# Substitutions in a minibinder against a nonstructural protein

Target, a nonstructural protein or one domain of it: MIYNVYAIDDLKTTYLSPALAPSHAAAIRDFKLAYAQPGTPLHECPEDFRLVLLGTYDNSNGKLSACELEVIFDGKNLNAGEDAR

Starting binder, 94 residues: SEAEEERLQRQLDAIESEVNYAQMLLDAGQYDEFFAAARRLKRAFKRFARAAKDYVAEFGIEFLALYWRLVQLVSRAAEETGDDDAYDFLLDNN

Predicted complex (target, then binder):
């Protein structure tokens, strides 16, 4: 099966550990789950973060292929319609 | 204070050890044990978030990196078990 490879990019520091997801929609769901936890810079300043596609991984043959980096979801859009308190 | 930061770092070190353990359970296909560990981890992250609320600059990136790992493990477990509701506990932030 071919997976997409994603990472959270902190614009002020470095990329976090890469993760596999079968689709952009699944990766975006995971990014939103990460955002929901209070006490992180992602929750406090989501505009500093982006979900980025890094490439693909085919688990049938172990082939990892890099792509040109693509922002899949901008962190500034995570708090749309959310009431903060 | 230096003492509070040392206590918080020990909490994160313990969380990291439990994330490593949860990953091992998932890699071994031990799903019931994995979800039990993941639920304990969610509670530990909630406790850490409260204890470290004034220290986001100092600990926030390490906290996020560990929590991102937990989210990824739970998402993988949900896919492997076919349980679409398996990650609902991650939304309990109270």
């Amino acid at each position: 099966m071919i997976y997409n490879v994603y990472a959270i990019d902190d614009l002020k520091t470095t990329y976090l550990s890469p993760a596999l997801a079968p689709s952009h929609a699944a990766a975006i769901r995971d990014f939103k789950l990460a955002y929901a936890q209070p006490g992180t810079p992602l929750h406090e300043c989501p505009e500093d973060f982006r979900l980025v596609l890094l490439g693909t991984y085919d688990n049938s043959n172990g082939k990892l292929s890099a792509c040109e980096l693509e922002v899949i979801f901008d962190g500034k859009n995570l708090n749309a319609g959310e009431d903060a308190r | 204070s230096e003492a509070e930061e040392e206590r918080l770092q020990r909490q994160l070190d313990a969380i990291e050890s439990e994330v490593n353990y949860a990953q091992m359970l998932l890699d071994a296909g031990q799903y019931d044990e994995f979800f039990a560990a993941a639920r304990r981890l969610k509670r530990a992250f909630k406790r850490f978030a409260r204890a470290a609320k004034d220290y986001v600059a100092e600990f926030g990136i390490e906290f996020l990196a560990l929590y991102w790992r937990l989210v990824q493990l739970v998402s993988r477990a949900a896919e492997e078990t076919g349980d679409d509701d398996a990650y609902d506990f991650l939304l309990d932030n109270n």

The target site included a helical stretch from Arg29 to Ala36, a loop from Gln37 to Thr40, and nonpolar residues such as Leu16, Ala19, Pro41, Leu42 and Phe49. The starting binder, which served as the first lead, met it mainly with helices 3 and 4. All structures and binding outcomes here were computed predictions, and none was measured experimentally.

## Arg50Glu/Phe63Leu

Binder Arg50 had no lasting contact, while Phe63 lay against target Gln37, Gly39 and Thr40. The modelled interaction got weaker. Glu50 also stayed out of contact, and Leu63 lost Gln37. Reduced coverage of the loop was a plausible cause, though the charge reversal could have contributed.

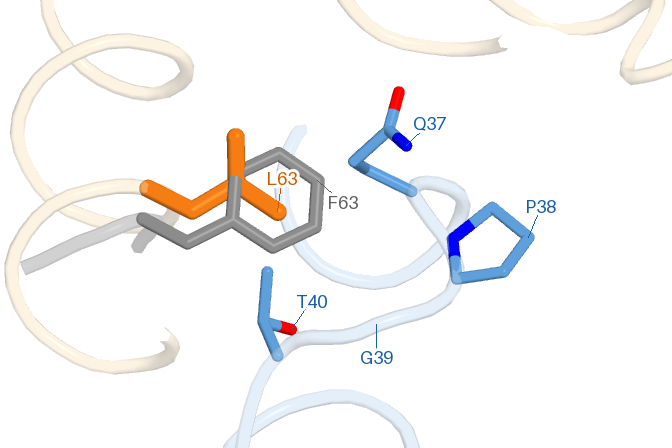
Phe63Leu is shown with the old side chain gray, the new one orange, and target Gln37 to Thr40 blue. Each close-up shows one of several predicted models, with close polar atoms joined by dashes; the description keeps to bonds found in a majority of the models.

## Gln72Tyr

Binder Gln72 touched target Ala19 and hydrogen-bonded to Asp30. Tyrosine weakened the modelled interaction. It lay against target Ala19 and Leu20, which apparently did not make up for losing the bond to Asp30.

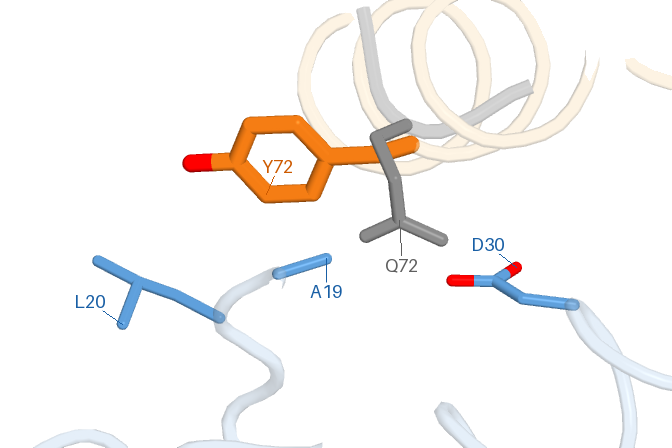
Gln72Tyr appears beside target Ala19, Leu20 and Asp30.

## Leu64Ser

Leu64, in binder helix 3, sat among target Leu16, Thr40, Leu42 and Phe49. The modelled interaction became far weaker, and the mutant could not be placed reliably. Serine was probably too small and polar to fill this hydrophobic patch.

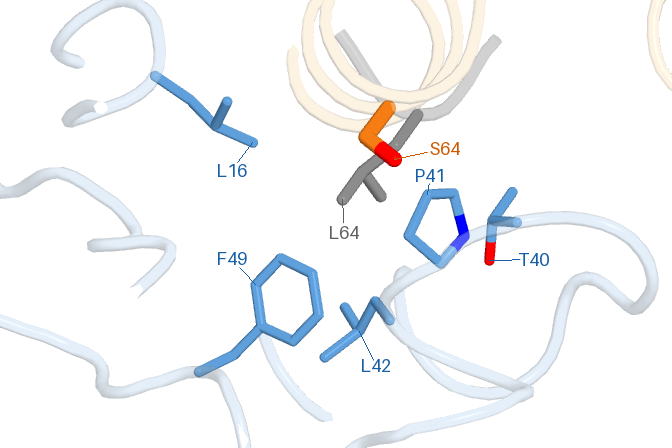
Leu64Ser is drawn with target Leu16, Thr40, Pro41, Leu42 and Phe49.

## Asn93Lys

Near the binder's C-terminus, Asn93 hydrogen-bonded to the backbone of target Ala36 and touched Pro38. With lysine, the modelled interaction was weaker. The longer, flexible side chain held no steady contact, suggesting that asparagine had helped tether the tail.

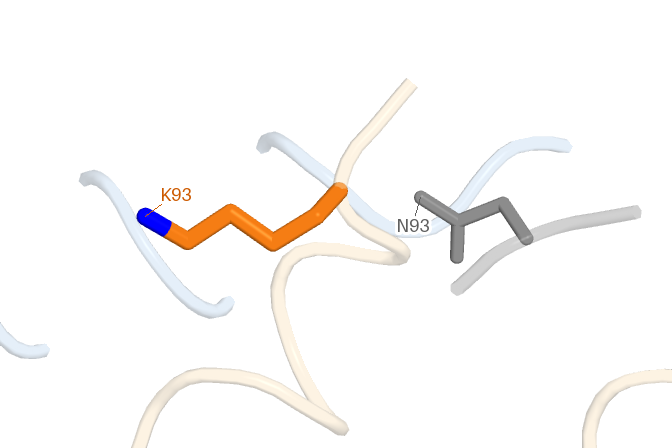
Asn93Lys is shown with the old binder laid onto the new pose and no target residue near enough to draw.

## Ala49Gly/Phe63Leu

Binder Ala49 grazed the target's Gln37 loop, on which Phe63 rested. This pair weakened the modelled interaction greatly. Gly49 only brushed target Pro38 and Leu63 again lost Gln37, although contacts formed elsewhere. Glycine may have destabilized helix 2, but neither substitution was tried alone.

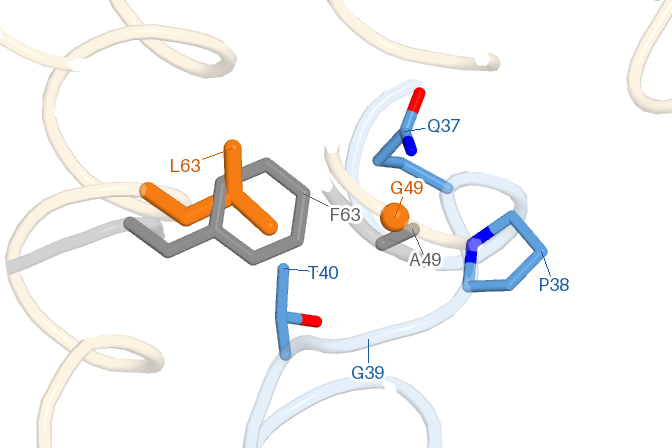
Phe63Leu and Ala49Gly appear with target Gln37 to Thr40.

## Tyr87Asp

In binder helix 4, Tyr87 lay against target Arg29 and Leu33 and hydrogen-bonded to the arginine. The mutant's modelled interaction was far weaker. Asp87 formed a salt bridge with target Arg29 but lost Leu33, and binder Asn93 left target Pro38. The charge pair seemed a poor replacement for nonpolar packing.

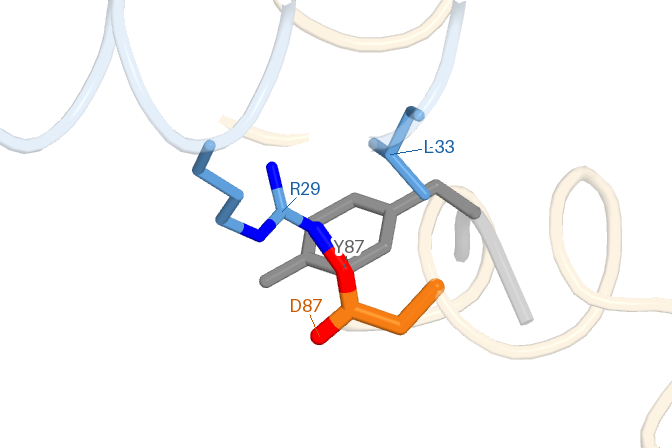
Tyr87Asp is shown beside target Arg29 and Leu33.

## Tyr87Glu/Asn93Tyr

This mutant replaced binder Tyr87, on target Arg29 and Leu33, and binder Asn93, on target Ala36 and Pro38. The modelled interaction weakened sharply. Glu87 made a salt bridge to target Arg29 but lost Leu33. Tyr93 bonded to the backbone of target Ala36 and Gln37, while binder Lys42 lost its bond to Gln37. The resemblance to Tyr87Asp pointed to the acid without isolating it.

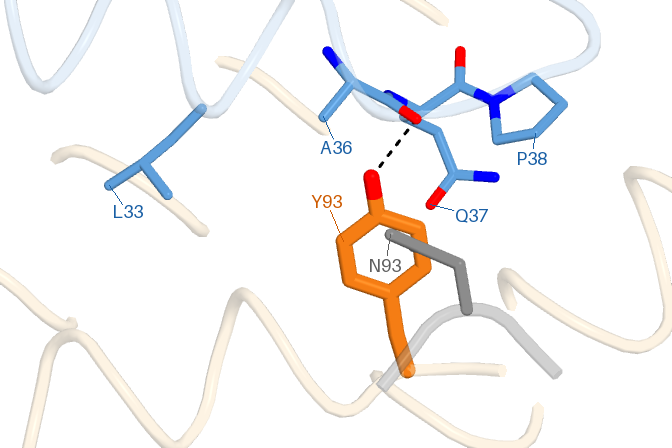
Asn93Tyr appears with target Leu33 and Ala36 to Pro38, the old binder laid onto the new pose.

## Phe45Ser/Ala49Pro

Both residues, in binder helix 2, only skimmed the target's Gln37 loop. The modelled interaction was about unchanged. Ser45 made a backbone hydrogen bond to target Gln37, and Pro49 met Gly39. Binder Ser75 gained a bond to target Arg29, while binder Val56 left target Pro41, so gains and losses may have cancelled.

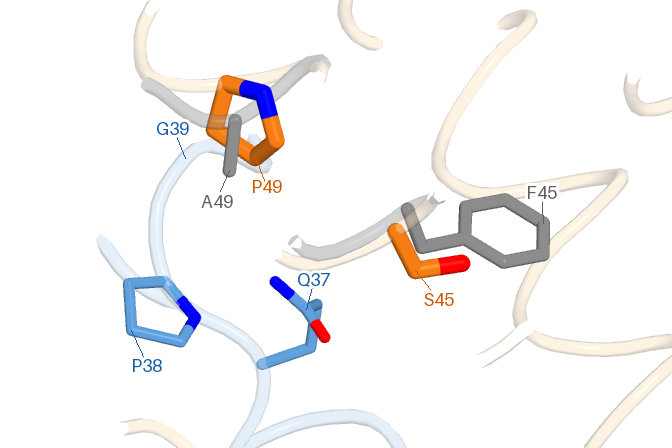
Ala49Pro and Phe45Ser are drawn with target Gln37, Pro38 and Gly39.

## Tyr87Met

Methionine replaced the binder tyrosine that touched target Arg29 and Leu33. The modelled interaction held level. Met87 kept both contacts without the hydrogen bond, and binder Ser75 bonded to target Arg29. Nonpolar contact therefore seemed to matter more here than the hydroxyl.

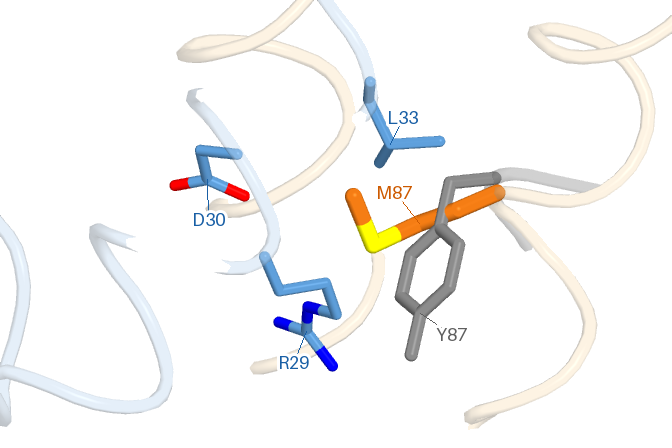
Tyr87Met is shown with target Arg29, Asp30 and Leu33.

## Lys46Leu/Leu64Ile/Tyr67Val

Binder Lys46 grazed target Gln37, Leu64 filled the hydrophobic patch, and Tyr67 touched target Ala34 and Gln37. The modelled interaction changed little. Leu46 reached target Pro38, Ile64 kept the patch and added Pro41, and Val67 retained tyrosine's partners, though some neighbouring contacts were lost. Unlike serine, isoleucine presumably preserved the nonpolar bulk needed at 64.

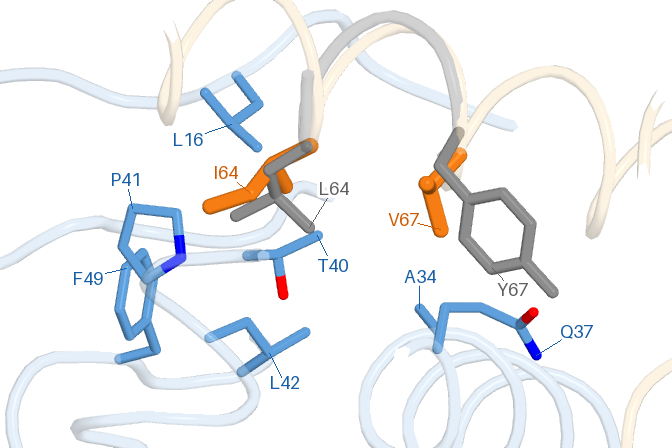
Leu64Ile and Tyr67Val appear among target residues including Leu16, Ala34, Gln37, Leu42 and Phe49.

## Ala65Gln

Ala65, in binder helix 3, scarcely reached target Leu16. Glutamine left the modelled interaction much as it was. It rested on Leu16, apparently to little effect, and the starting design remained the current lead.

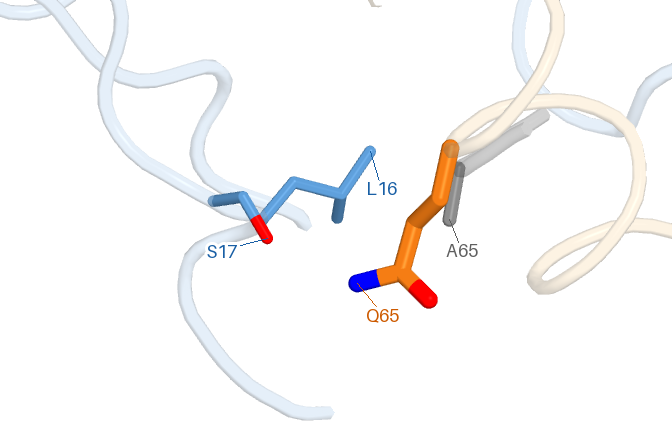
Ala65Gln is drawn beside target Leu16 and Ser17.

## Ala65Gln/Gln72Asn/Arg76Gln

Along binder helix 3, Ala65 grazed target Leu16, Gln72 engaged target Ala19 and Asp30, and Arg76 had no steady partner. The modelled interaction got stronger, making this mutant the current lead. Gln65 touched target Leu16 and bonded to Ser17. Asn72 kept the Asp30 bond that tyrosine had lost, and Gln76 had no lasting contact. Since Ala65Gln alone was neutral, the gain probably needed at least one of the other substitutions.

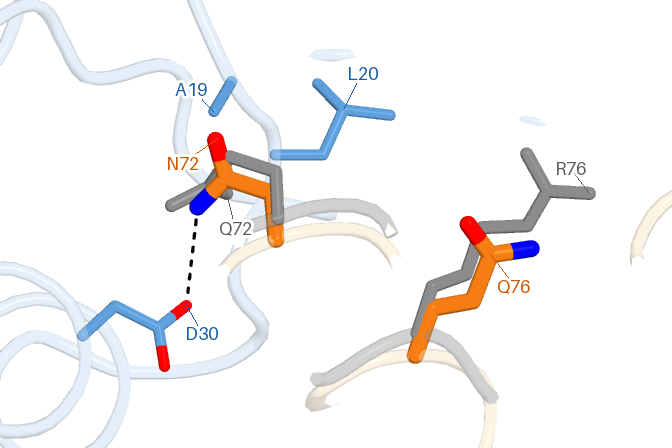
Gln72Asn and Arg76Gln are shown with target Ala19, Leu20 and Asp30.

## Glu79Phe

Farther along binder helix 3, Glu79 made no consistent target contact. Phenylalanine strengthened the modelled interaction and was carried forward. Its ring lay on target Met1 and Pro22, likely extending the interface over unused nonpolar surface. Binder Val56 also picked up target Glu44.

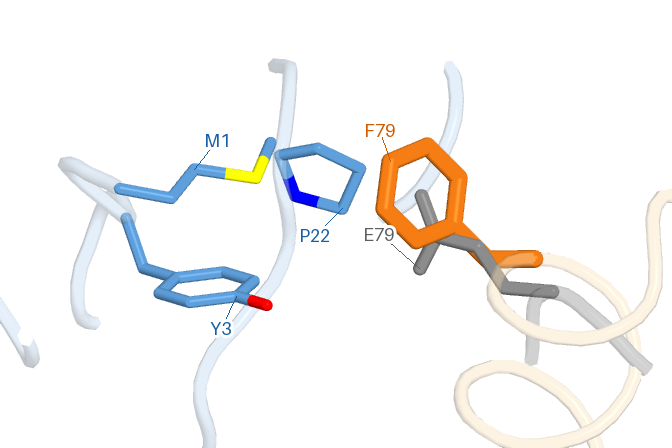
Glu79Phe appears with target Met1, Tyr3 and Pro22.

## Val56Lys/Gly60Val

Early in binder helix 3, Val56 touched target Pro41 and Glu44, and Gly60 lay just within reach of Pro41. The modelled interaction was far weaker, with no dependable binding pose. Added charge at 56 or crowding at 60 might have been responsible, but no reliable contacts were available to tell.

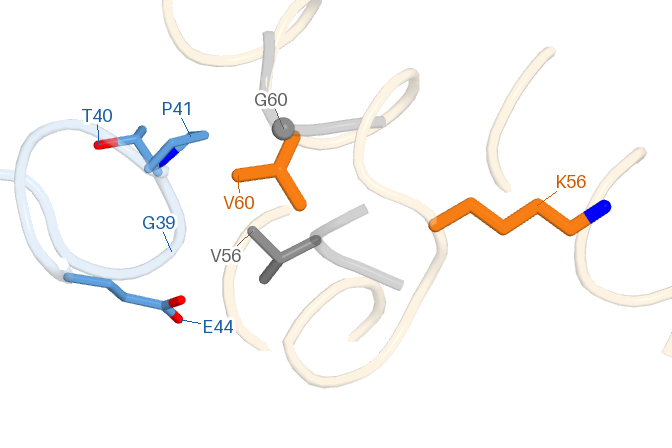
Gly60Val and Val56Lys are shown with target Gly39 to Pro41 and Glu44, the mutant laid onto the earlier design's pose.

## Tyr67His/Phe79Tyr

Binder Tyr67 rested on target Ala34 and Gln37, and binder Phe79 on target Met1 and Pro22. Together the substitutions weakened the modelled interaction. Both new rings kept those partners, so their contacts did not explain the result. Greater polarity against nonpolar surface was one possible cause.

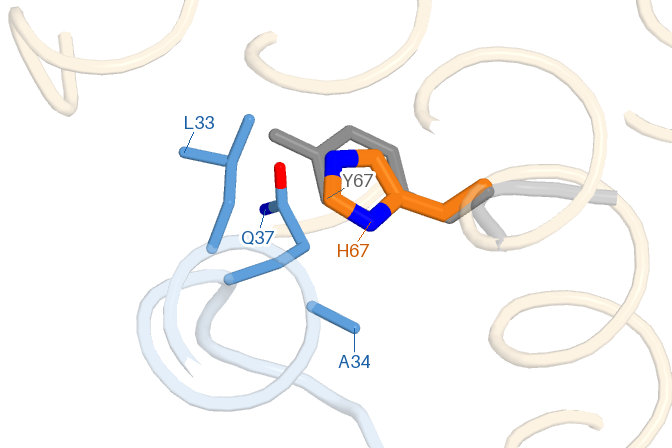
Tyr67His is drawn with target Leu33, Ala34 and Gln37.

## Ile61Met/Tyr87Val

In the current lead, Ile61 touched target Pro41, and Tyr87 lay on target Arg29 and Leu33. The modelled interaction grew stronger, and both substitutions were kept. Met61 added target Asp10 and Phe49, while Val87 preserved tyrosine's packing. Methionine's longer reach was a plausible reason, although it was never tested separately.

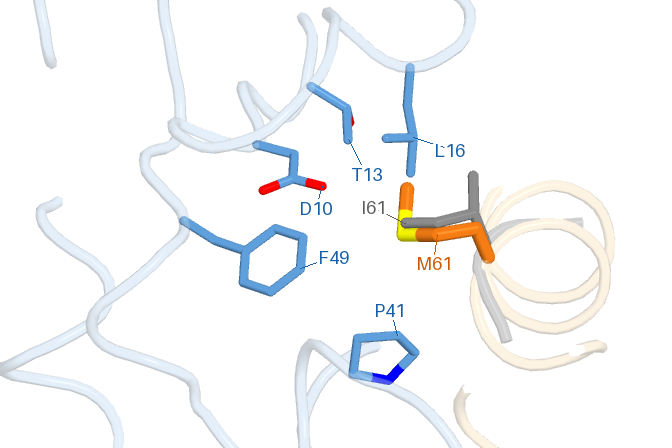
Ile61Met appears with target Asp10, Thr13, Leu16, Pro41 and Phe49.

## Phe63Ser/Gln65Asn/Tyr67Trp

Binder Phe63 covered the target's Gln37 loop, Gln65 touched target Leu16, and Tyr67 met target Ala34 and Gln37. The modelled interaction got weaker. Asn65 hydrogen-bonded to target Ser17 and Trp67 to the backbone of target Leu33, but Ser63 hardly reached the loop, and binder Lys42, Val71 and Val87 lost contacts. The new bonds seemingly could not offset those losses.

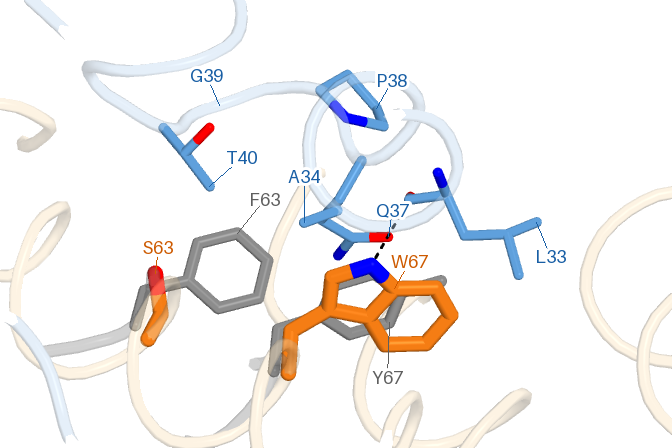
Tyr67Trp and Phe63Ser are shown with target Leu33, Ala34 and Gln37 to Thr40.

## Final design

The best design carried Ile61Met/Ala65Gln/Gln72Asn/Arg76Gln/Glu79Phe/Tyr87Val. Its modelled interaction was far stronger than the starting binder's. The confidently predicted interface also included a hydrogen bond from binder Gln76 to target Tyr3.

Final sequence: SEAEEERLQRQLDAIESEVNYAQMLLDAGQYDEFFAAARRLKRAFKRFARAAKDYVAEFGMEFLQLYWRLVNLVSQAAFETGDDDAVDFLLDNN

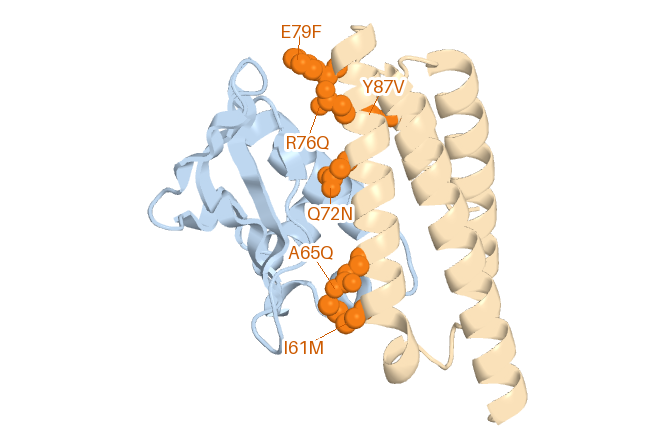
The whole final complex is shown with the target pale blue, the binder pale orange, and side chains that differ from the start as orange spheres.

## What this target wants from a binder

The predictions favored broad nonpolar contact along binder helix 3. That meant leucine or isoleucine at 64 for target Leu16, Leu42 and Phe49, and phenylalanine at 79 for target Met1 and Pro22. Combined substitutions also supported methionine at 61 and phenylalanine at 63. On helix 4, position 87 suited tyrosine, methionine or valine, all of which reached target Leu33.

The favored polar contacts were an amide at binder 72 for target Asp30 and asparagine at binder 93 for the backbone of target Ala36. Binder Trp68, Val71, Ser75, Leu90 and Leu91 also carried the interface but were never varied.

The predictions disfavored serine at 64, acids at 87, tyrosine at 72 and lysine at 93. Mutants that shrank Phe63, or carried Val56Lys/Gly60Val or Tyr67His/Phe79Tyr, also fared worse. New salt bridges to target Arg29 did not rescue predicted binding when packing on target Leu33 was given up.